Our target was phosphoribosyl-AMP cyclohydrolase, an enzyme of histidine biosynthesis, from Methanospirillum hungatei JF-1. The site comprised a helix and neighbouring strands and loops, and the binder was an antibody Fv. Every structure and binding effect I describe was computed, and none was measured.

The target sequence: MYQRDGNHTMITIKFDEKGLVPVIAQDKTTKDVLMLAYANKEAVDLTRSTGYAHYYSRSRNKLWKKGEESGHLQKVHEILVDCDEDAVIYLVDQLTAACHTGYRSCFYRRLDGTVSGERMFDPDEVYKKSE

The starting design: VH: EVQLVQSGAEVKKPGSSVKVSCKASGGSLSDGALSWVRQAPGQGLEWMGVIYPAAGKTNYAQKFQGRVTITADESTSTAYMELSSLRSEDTAVYYCARTLNFGIYFAYWGQGTLVTVSS VL: NFMLTQPHSVSESPGKTVTISCTRSSGSIRIDYVQWYQQRPGSAPTTVIYENNKRPSGVPDRFSGSIDSSSNSASLTISGLKTEDEADYYCQSYDSIGTIDVFGGGTKLTVL

The two are predicted to dock like this:
């Protein structure tokens, strides 16, 4: 990790009119694109300060920490900002699955419906209530 | 260089409260997280809780839930830990410790503040 | 939630090698990175290992860290022991599910 001096100005992310920025999670090692999600400012701030990926669920109107229930967390090494400053990449360590369906990447299907990815776990076994 | 300077030692009576301060120099208090960790005489390190000042979010160890309040004042670069309903078992050295952005370890520690609870 | 268990004390002669263990009670040791802190008497802790096996600037390379999935443990290894290494050593992990930091009980290293 390189050292930044204390006077360096961080890039101000341009959130959209709903206070969100699109986020791509990319595997640090393989460079695979794992998922696309959205983050508000709170999610981005928590991501950099905790080192674990946080997102904002548009459907639930709620902050969420990736993998909080499943244990499939994303350790974030860096946040990259695109040239227009309105999209970001979380550069992550991802040992298992990013997708709740059990695939390593949420982009596991081709447009014709055929599967292109490897299934890492059975979601029915992972997300079952403990009895 | 980042430094954490804590307030001085305190002697408190049981049932009272203590508020320990931790002033950060170098960088913004919003860059990362600040935790409080205590150590009773002859004992190990015990994590009490954390504040993430950029998000204004806190999290506390279950043992201290309801007794501890961690706050931060960005304008003075100072974090605070307040522990209420003190008892003799709370006698300890209280440390603040800081995690920088994307880091998951306590890179910087304050010098510690001895809080003695005695009648 | 999980606990981290360390031996209470270890001792070894100067110039020798010592290993301090840190065993995780539940969940794989690989889930959450392990840190190691050194605390000399009367002083605040300082980091000697982070992210399982990395050294901060200024920590000599005779300090090393490792993890072992089969024993579900982490280890701090100090080679070429010096009397200045006499200290308490704590392992730590962030419980990413419980959102808390967990410390081991600490190990007193005596250099005889």
């Amino acid at each position: 990790m390189y050292q930044r001096d204390g006077n360096h100005t961080m890039i101000t992310i341009k959130f959209d009119e709903k206070g969100l920025v699109p986020v791509i999670a990319q595997d640090k090692t393989t460079k695979d694109v794992l998922m696309l999600a959205y983050a508000n400012k709170e999610a981005v701030d928590l991501t950099r300060s905790t080192g674990y990926a946080h997102y904002y669920s548009r459907s639930r109107n709620k902050l969420w920490k990736k993998g909080e229930e499943s244990g499939h967390l994303q350790k974030v090494h860096e946040i990259l900002v695109d040239c227009d400053e309105d999209a970001v990449i979380y550069l992550v360590d991802q040992l298992t699955a990013a997708c709740h369906t059990g695939y390593r990447s949420c982009f596991y299907r081709r447009l014709d419906g055929t599967v292109s990815g490897e299934r890492m776990f059975d979601p029915d076994e992972v997300y079952k209530k403990s009895e | 260089e980042v430094q954490l300077v804590q307030s001085g030692a305190e002697v408190k009576k049981p049932g009272s409260s203590v508020k320990v301060s931790c002033k950060a120099s170098g960088g913004s208090l919003s860059d990362g997280a600040l935790s409080w960790v205590r150590q009773a005489p002859g004992q190990g390190l015990e994590w009490m809780g954390v504040i993430y000042p950029a998000a204004g979010k806190t999290n506390y160890a279950q043992k201290f839930q309801g007794r501890v309040t961690i706050t931060a004042d960005e304008s003075t670069s100072t974090a605070y830990m307040e522990l209420s309903s003190l008892r003799s078992e709370d006698t300890a050295v209280y440390y603040c410790a800081r995690t920088l952005n994307f880091g998951i370890y306590f890179a910087y520690w304050g010098q510690g503040t001895l809080v003695t609870v005695s009648s | 939630n999980f606990m981290l268990t360390q031996p209470h004390s270890v001792s070894e002669s100067p110039g020798k090698t010592v290993t301090i263990s840190c065993t995780r009670s539940s969940g794989s040791i690989r889930i959450d990175y392990v840190q190691w802190y050194q605390q000399r008497p009367g002083s605040a802790p300082t980091t000697v290992i982070y992210e399982n096996n990395k050294r901060p600037s200024g920590v000599p390379d005779r300090f090393s860290g490792s993890i072992d999935s089969s024993s579900n443990s982490a280890s701090l290894t100090i080679s070429g022991l010096k009397t200045e290494d006499e200290a308490d050593y704590y392992c730590q992990s962030y419980d990413s599910i419980g959102t808390i930091d967990v410390f081991g009980g600490g190990t007193k290293l005596t250099v005889l």

I label binder residues HC or LC, for heavy or light chain, numbering sequentially along each. Unlabelled residues belong to the target.

## Trial 1

We began with HC Asn101Gln/LC Ser96Asn. The original asparagine hydrogen-bonded to Arg48, and the serine rested against Leu73. The variant was predicted to bind about as well, so the starting design remained the parent. The glutamine kept Arg48 and the new asparagine bonded to Lys65 and the Glu68 backbone, but losses elsewhere perhaps offset this.

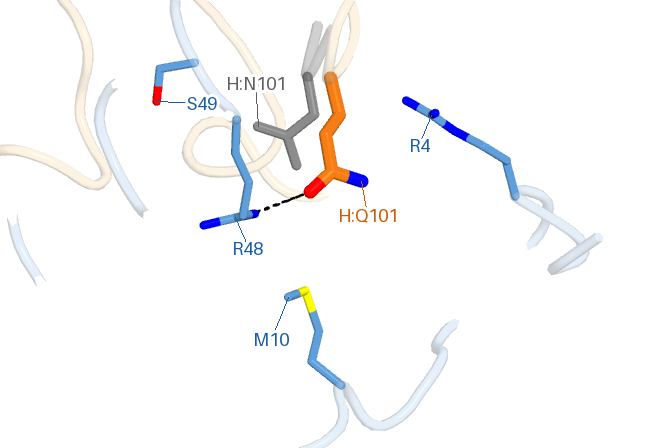
HC Asn101Gln, old side chain gray and new orange, with target Arg4, Arg48 and Ser49 in blue. Throughout, dashed lines are the polar contacts of just the one model drawn; the text follows the consensus of the predictions, so the two can differ.

## Trial 2

HC Asp31Gly/Phe102Leu replaced an aspartate salt-bridged to Arg48 and a ring nestled against Arg48 and the strand from Val76 to Ile79. Following these replacements, predicted binding was far weaker. No reliable pose emerged, and I cannot separate the lost charge from the lost ring.

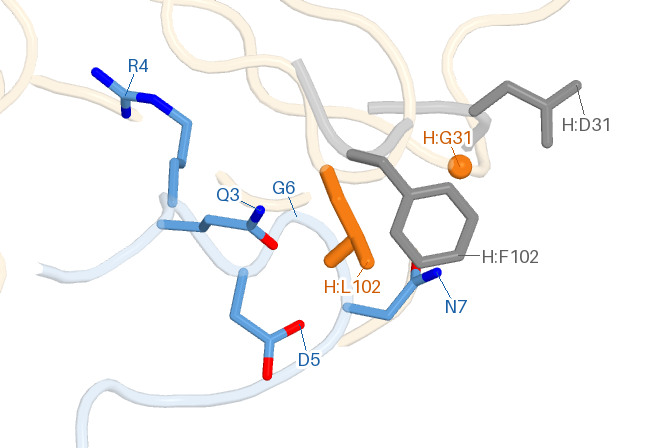
HC Asp31Gly/Phe102Leu near target Gln3 to Asn7, with the parent overlaid on the new pose.

## Trial 3

HC Asn101Gln alone lengthened the amide that bonded to Arg48. The way I see it, this was a large loss for predicted binding, leaving no convincing pose. The LC replacement may therefore have compensated in the first trial.

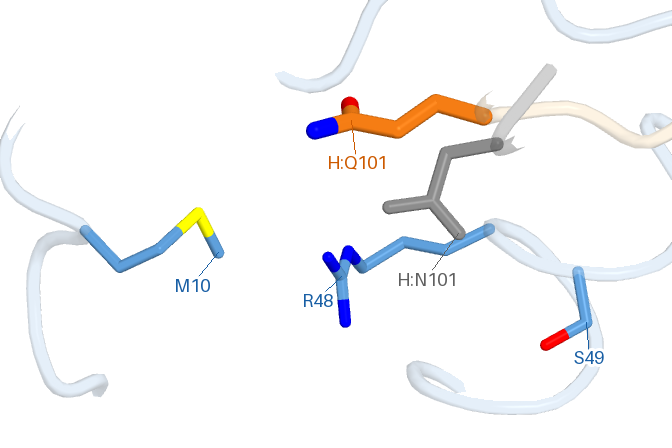
HC Asn101Gln with target Met10, Arg48 and Ser49.

## Trial 4

Here we examined HC Tyr52Ser/LC Ser96Asn. The tyrosine lay across Leu46, Ser49 and Thr50, and the LC serine touched Leu73. Modelled binding was greatly diminished, with no dependable pose. I suspect serine was too small to cover the helix, although that replacement was not isolated.

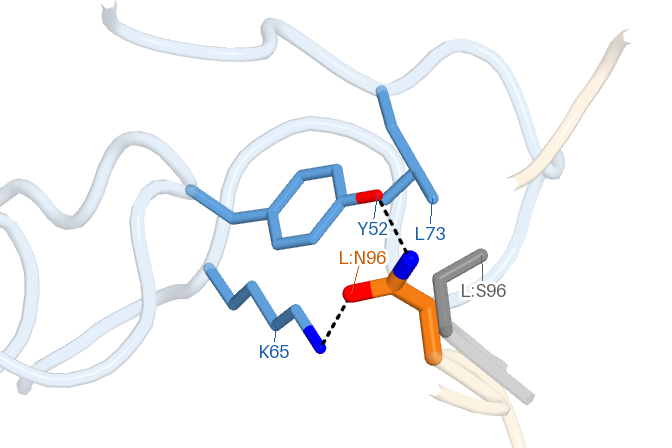
LC Ser96Asn with target Tyr52, Lys65 and Leu73.

## Trial 5

HC Asn101Pro/Phe102Leu changed the two CDR-H3 residues holding Arg48. This variant was predicted to bind worse. In a shifted pose, proline touched Arg48 without a hydrogen bond, while leucine kept most of the ring's contacts but missed His77. Either loss could have mattered.

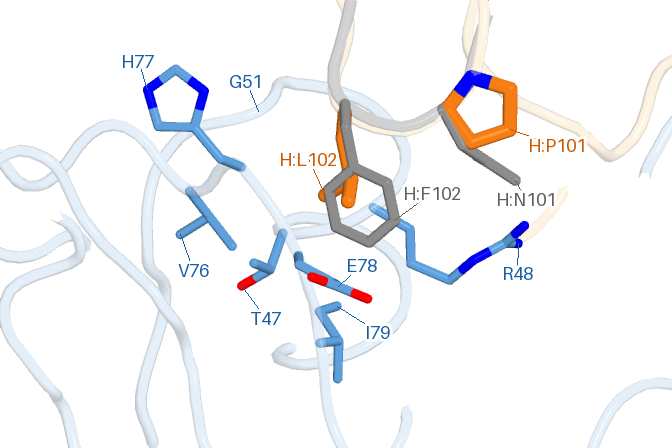
HC Asn101Pro/Phe102Leu with target Arg48 and Val76 to Ile79.

## Trial 6

HC Asn101Tyr/Phe102Ser enlarged the amide site beside Arg48 to a ring and shrank the residue against the strand. Afterwards, the antibody was expected to bind far more weakly and could not be confidently placed. A ring one position earlier apparently could not substitute for the original.

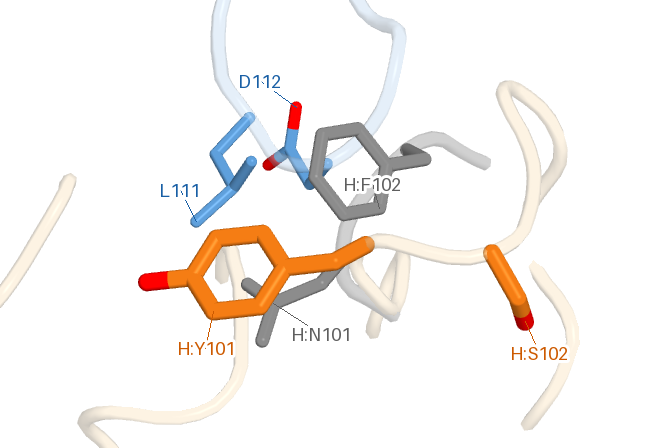
HC Asn101Tyr/Phe102Ser near target Leu111 and Asp112, with the parent overlaid on the new pose.

## Trial 7

HC Phe102Asp changed only the ring between Arg48 and the strand. I read this as a large predicted loss, with no trustworthy pose. A short carboxylate probably gave up packing and was costly to bury near Glu78.

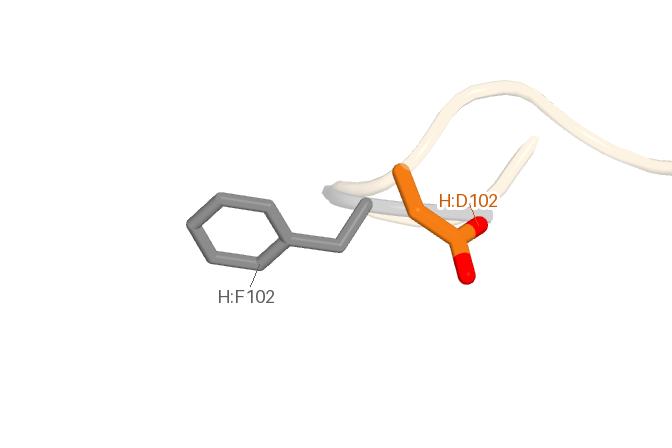
HC Phe102Asp, with the parent overlaid on the new pose and no target residue close enough to draw.

## Trial 8

Next came HC Tyr52Ser/Ile104Glu, replacing the ring on the helix and an isoleucine against Lys75. Computed binding fell sharply, and the pose was uncertain. Both variants lacking this tyrosine had now fared badly, which suggested that it mattered without clearing the glutamate.

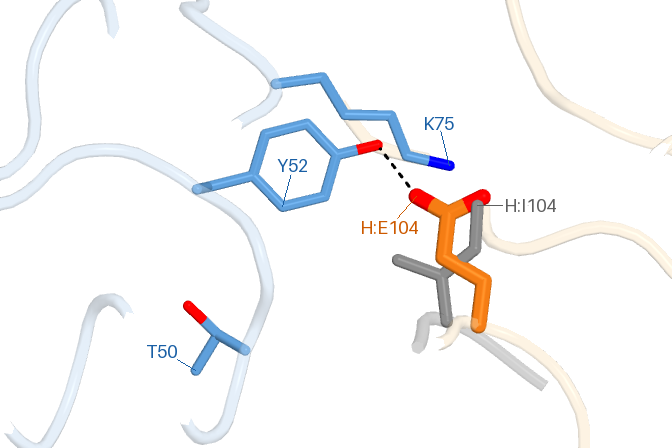
HC Ile104Glu with target Thr50, Tyr52 and Lys75.

## Trial 9

HC Ala33Tyr/Phe102Trp enlarged an alanine that grazed Ser49 and the phenylalanine against the strand. The variant was predicted to bind far worse. Crowding is plausible, but without a credible pose I cannot locate it.

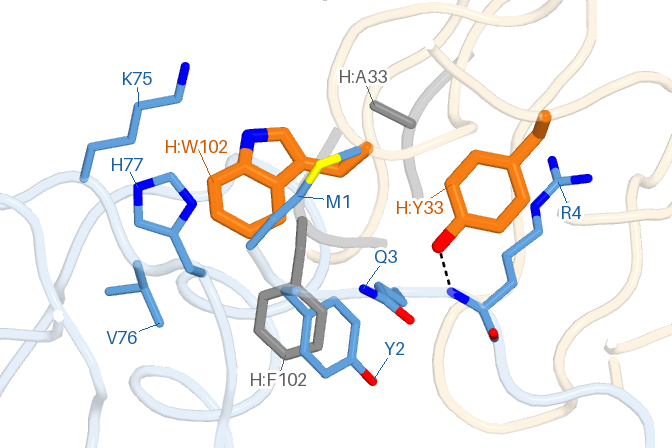
HC Ala33Tyr/Phe102Trp with target Met1 to Arg4 and Lys75 to His77.

## Trial 10

HC Ile104Gln put an amide in place of the isoleucine touching Lys75. Following this replacement, predicted binding was stronger, and the variant became the parent. Glutamine kept Lys75, added packing against target Tyr52 and hydrogen-bonded to the Thr50 backbone. Its polar tip likely satisfied a backbone group that a hydrocarbon could not.

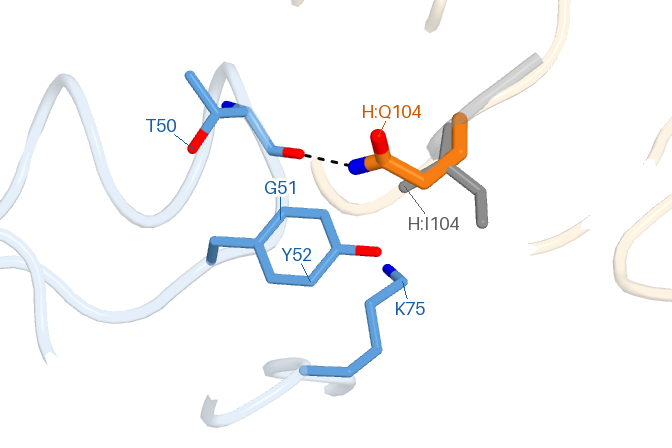
HC Ile104Gln with target Thr50, Gly51, Tyr52 and Lys75.

## Trial 11

HC Asn101Gln/LC Ser96Asn returned on this parent, where the asparagine still held Arg48 but the serine touched target Tyr52 and bonded through its backbone to Lys65. To my eye, this was a loss for predicted binding. The pose moved, the glutamine bonded to Arg48 without packing against it, and the new asparagine touched only Leu73. The possibly compensating bonds of the first trial were absent.

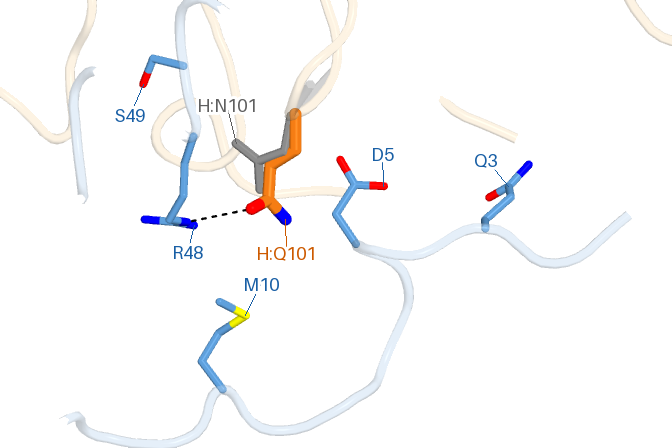
HC Asn101Gln with target Gln3, Asp5, Arg48 and Ser49.

## Trial 12

Here HC Asn101Trp/Phe102Val replaced the pair contacting Arg48 and the strand. Modelled binding was severely diminished, leaving no reliable placement. Tryptophan may have been too bulky, valine too short, or both.

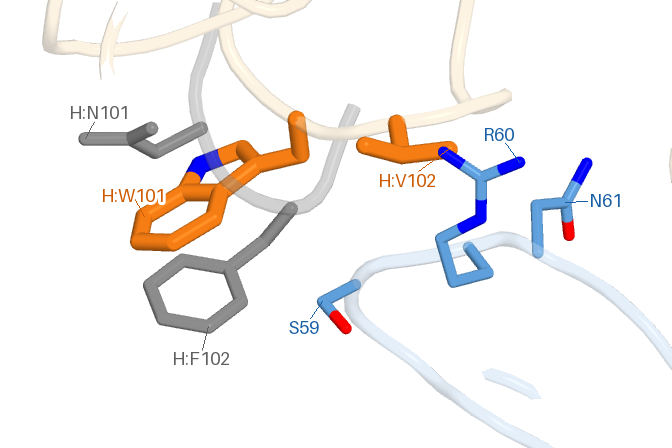
HC Asn101Trp/Phe102Val near target Ser59 to Asn61, with the parent overlaid on the new pose.

## Trial 13

HC Gly32Leu/Ala33Leu enlarged two residues that brushed Ser49, the glycine also grazing Arg48. This variant was expected to bind far worse, and its pose was unresolved. I infer that CDR-H1 had little spare room beside the helix.

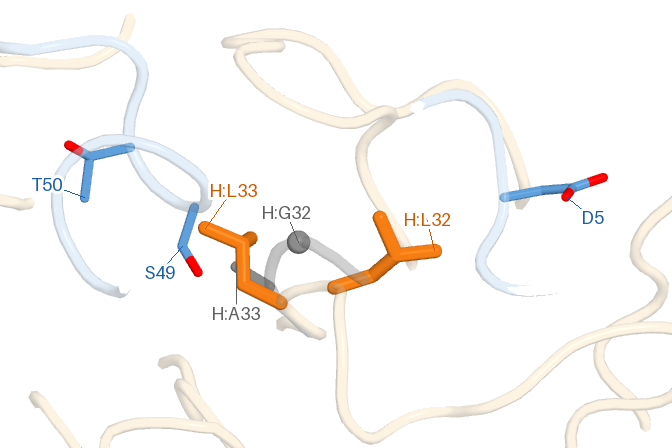
HC Gly32Leu/Ala33Leu with target Asp5, Ser49 and Thr50.

## Trial 14

LC Tyr33Arg exchanged a ring resting on Lys75 for a positive side chain. After this replacement, computed binding was weaker. The arginine formed a salt bridge with Asp93 but sat close to Lys75, and HC Gln104 lost its bond to Thr50. Repulsion and that lost bond probably outweighed the new pairing.

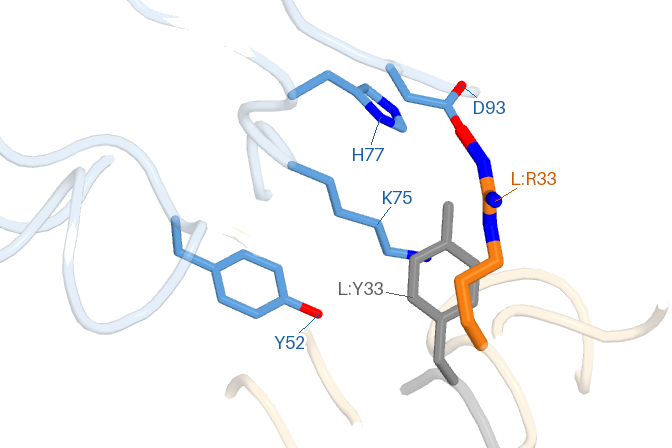
LC Tyr33Arg with target Tyr52, Lys75, His77 and Asp93.

## Trial 15

HC Lys57Arg/LC Asp32Glu preserved both charges. The lysine had lain against Leu46, and the aspartate scarcely reached target Tyr52. As I see it, this was a slight gain for predicted binding, and both replacements entered the parent. Arginine kept Leu46 and added a salt bridge to Glu42, while glutamate hydrogen-bonded to target Tyr52 and paired with Lys75. Longer reach may have helped at either position.

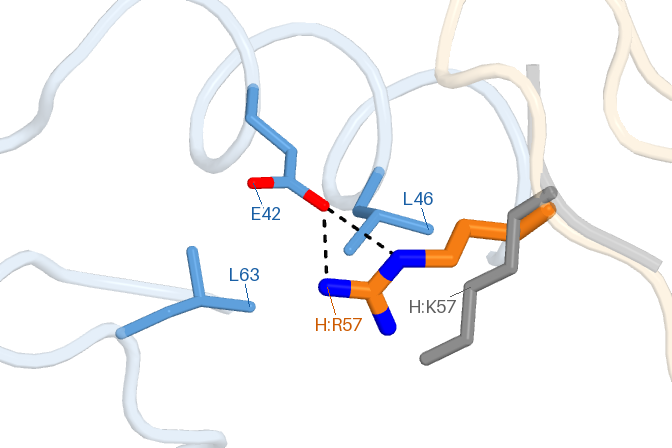
HC Lys57Arg with target Glu42, Leu46 and Leu63.

## Trial 16

We then examined HC Arg57Tyr, at the residue contacting Glu42 and Leu46. Predicted binding was diminished, so arginine stayed. Tyrosine found no lasting contact, and HC Ala54 and HC Ala55 lost their packing on the helix. A flexible, positive side chain seemed better suited to this acidic edge.

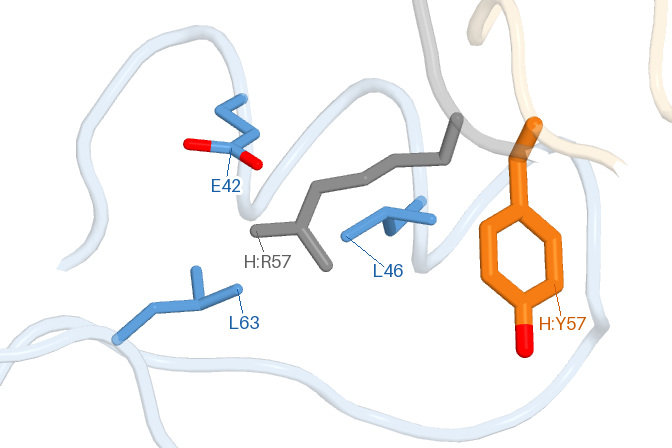
HC Arg57Tyr with target Glu42, Leu46 and Leu63.

## Trial 17

HC Asp31Glu/LC Glu32Asp lengthened the acid paired with Arg48 and shortened the one reaching target Tyr52 and Lys75. The variant was predicted to bind about as well, and the parent was retained. In a shifted pose, the Arg48 salt bridge survived, but the LC aspartate lost both bonds. New contacts with Met1 and Arg4 may have balanced the losses.

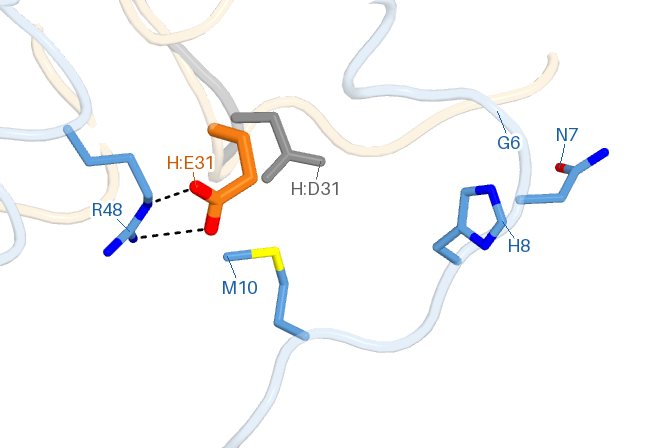
HC Asp31Glu with target Asn7, His8, Met10 and Arg48.

## Trial 18

HC Leu100Gly/Gly103Thr replaced a leucine against Arg4 and Asp5 and a glycine with no consistent target contact. Following these replacements, modelled binding was stronger, and both were kept. The new glycine only grazed Ser49, the threonine brushed Ser49 and Thr50, and HC Tyr52 gained packing on Leu46. These contacts hardly explain the gain; a change in loop shape is my guess.

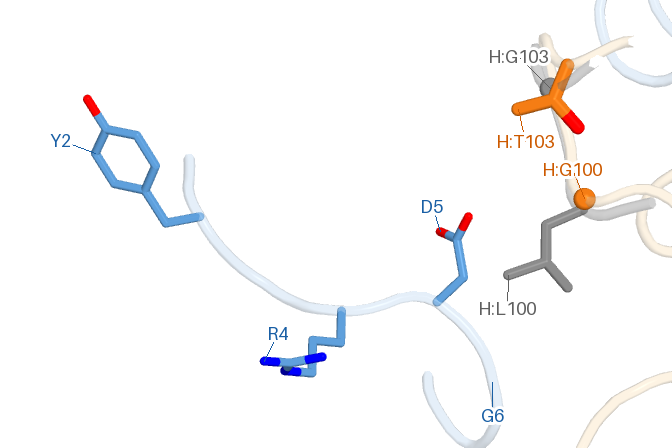
HC Leu100Gly/Gly103Thr with target Tyr2, Arg4, Asp5 and Gly6.

## The resulting design

The best design carried HC Lys57Arg/Leu100Gly/Gly103Thr/Ile104Gln and LC Asp32Glu. It was predicted to bind far better than the start, with moderate confidence in its interface.

Its sequence: VH: EVQLVQSGAEVKKPGSSVKVSCKASGGSLSDGALSWVRQAPGQGLEWMGVIYPAAGRTNYAQKFQGRVTITADESTSTAYMELSSLRSEDTAVYYCARTGNFTQYFAYWGQGTLVTVSS VL: NFMLTQPHSVSESPGKTVTISCTRSSGSIRIEYVQWYQQRPGSAPTTVIYENNKRPSGVPDRFSGSIDSSSNSASLTISGLKTEDEADYYCQSYDSIGTIDVFGGGTKLTVL

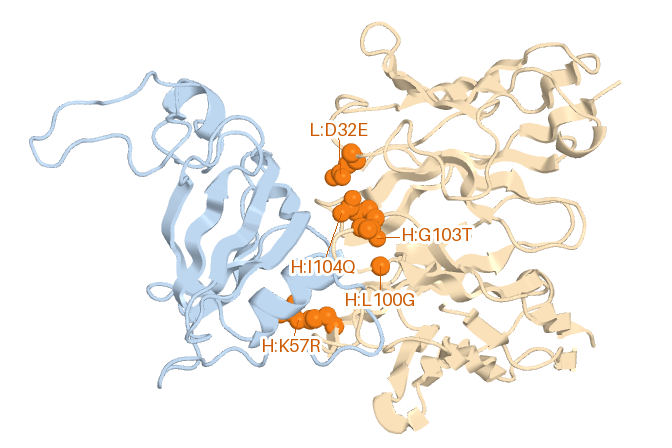
The final complex, target pale blue and binder pale orange, with side chains differing from the start as orange spheres.

So what did this target want? The predictions favored surrounding Arg48 with an acid at HC 31, asparagine at HC 101 and phenylalanine at HC 102, whose ring also reached the strand. Along the helix, they favored tyrosine at HC 52, a positive residue at HC 57 facing Glu42, and glutamine at HC 104 to bond with the Thr50 backbone. Glycine at HC 100 and threonine at HC 103 were favored as a pair, while the case for the longer acid at LC 32 was weaker.

The predictions argued against an acid at HC 102, a positive charge beside Lys75 and, on the evidence of paired replacements, bulk at HC 32 and HC 33. Above all, they favored keeping HC Asn101 and HC Phe102 intact and refining the residues around them.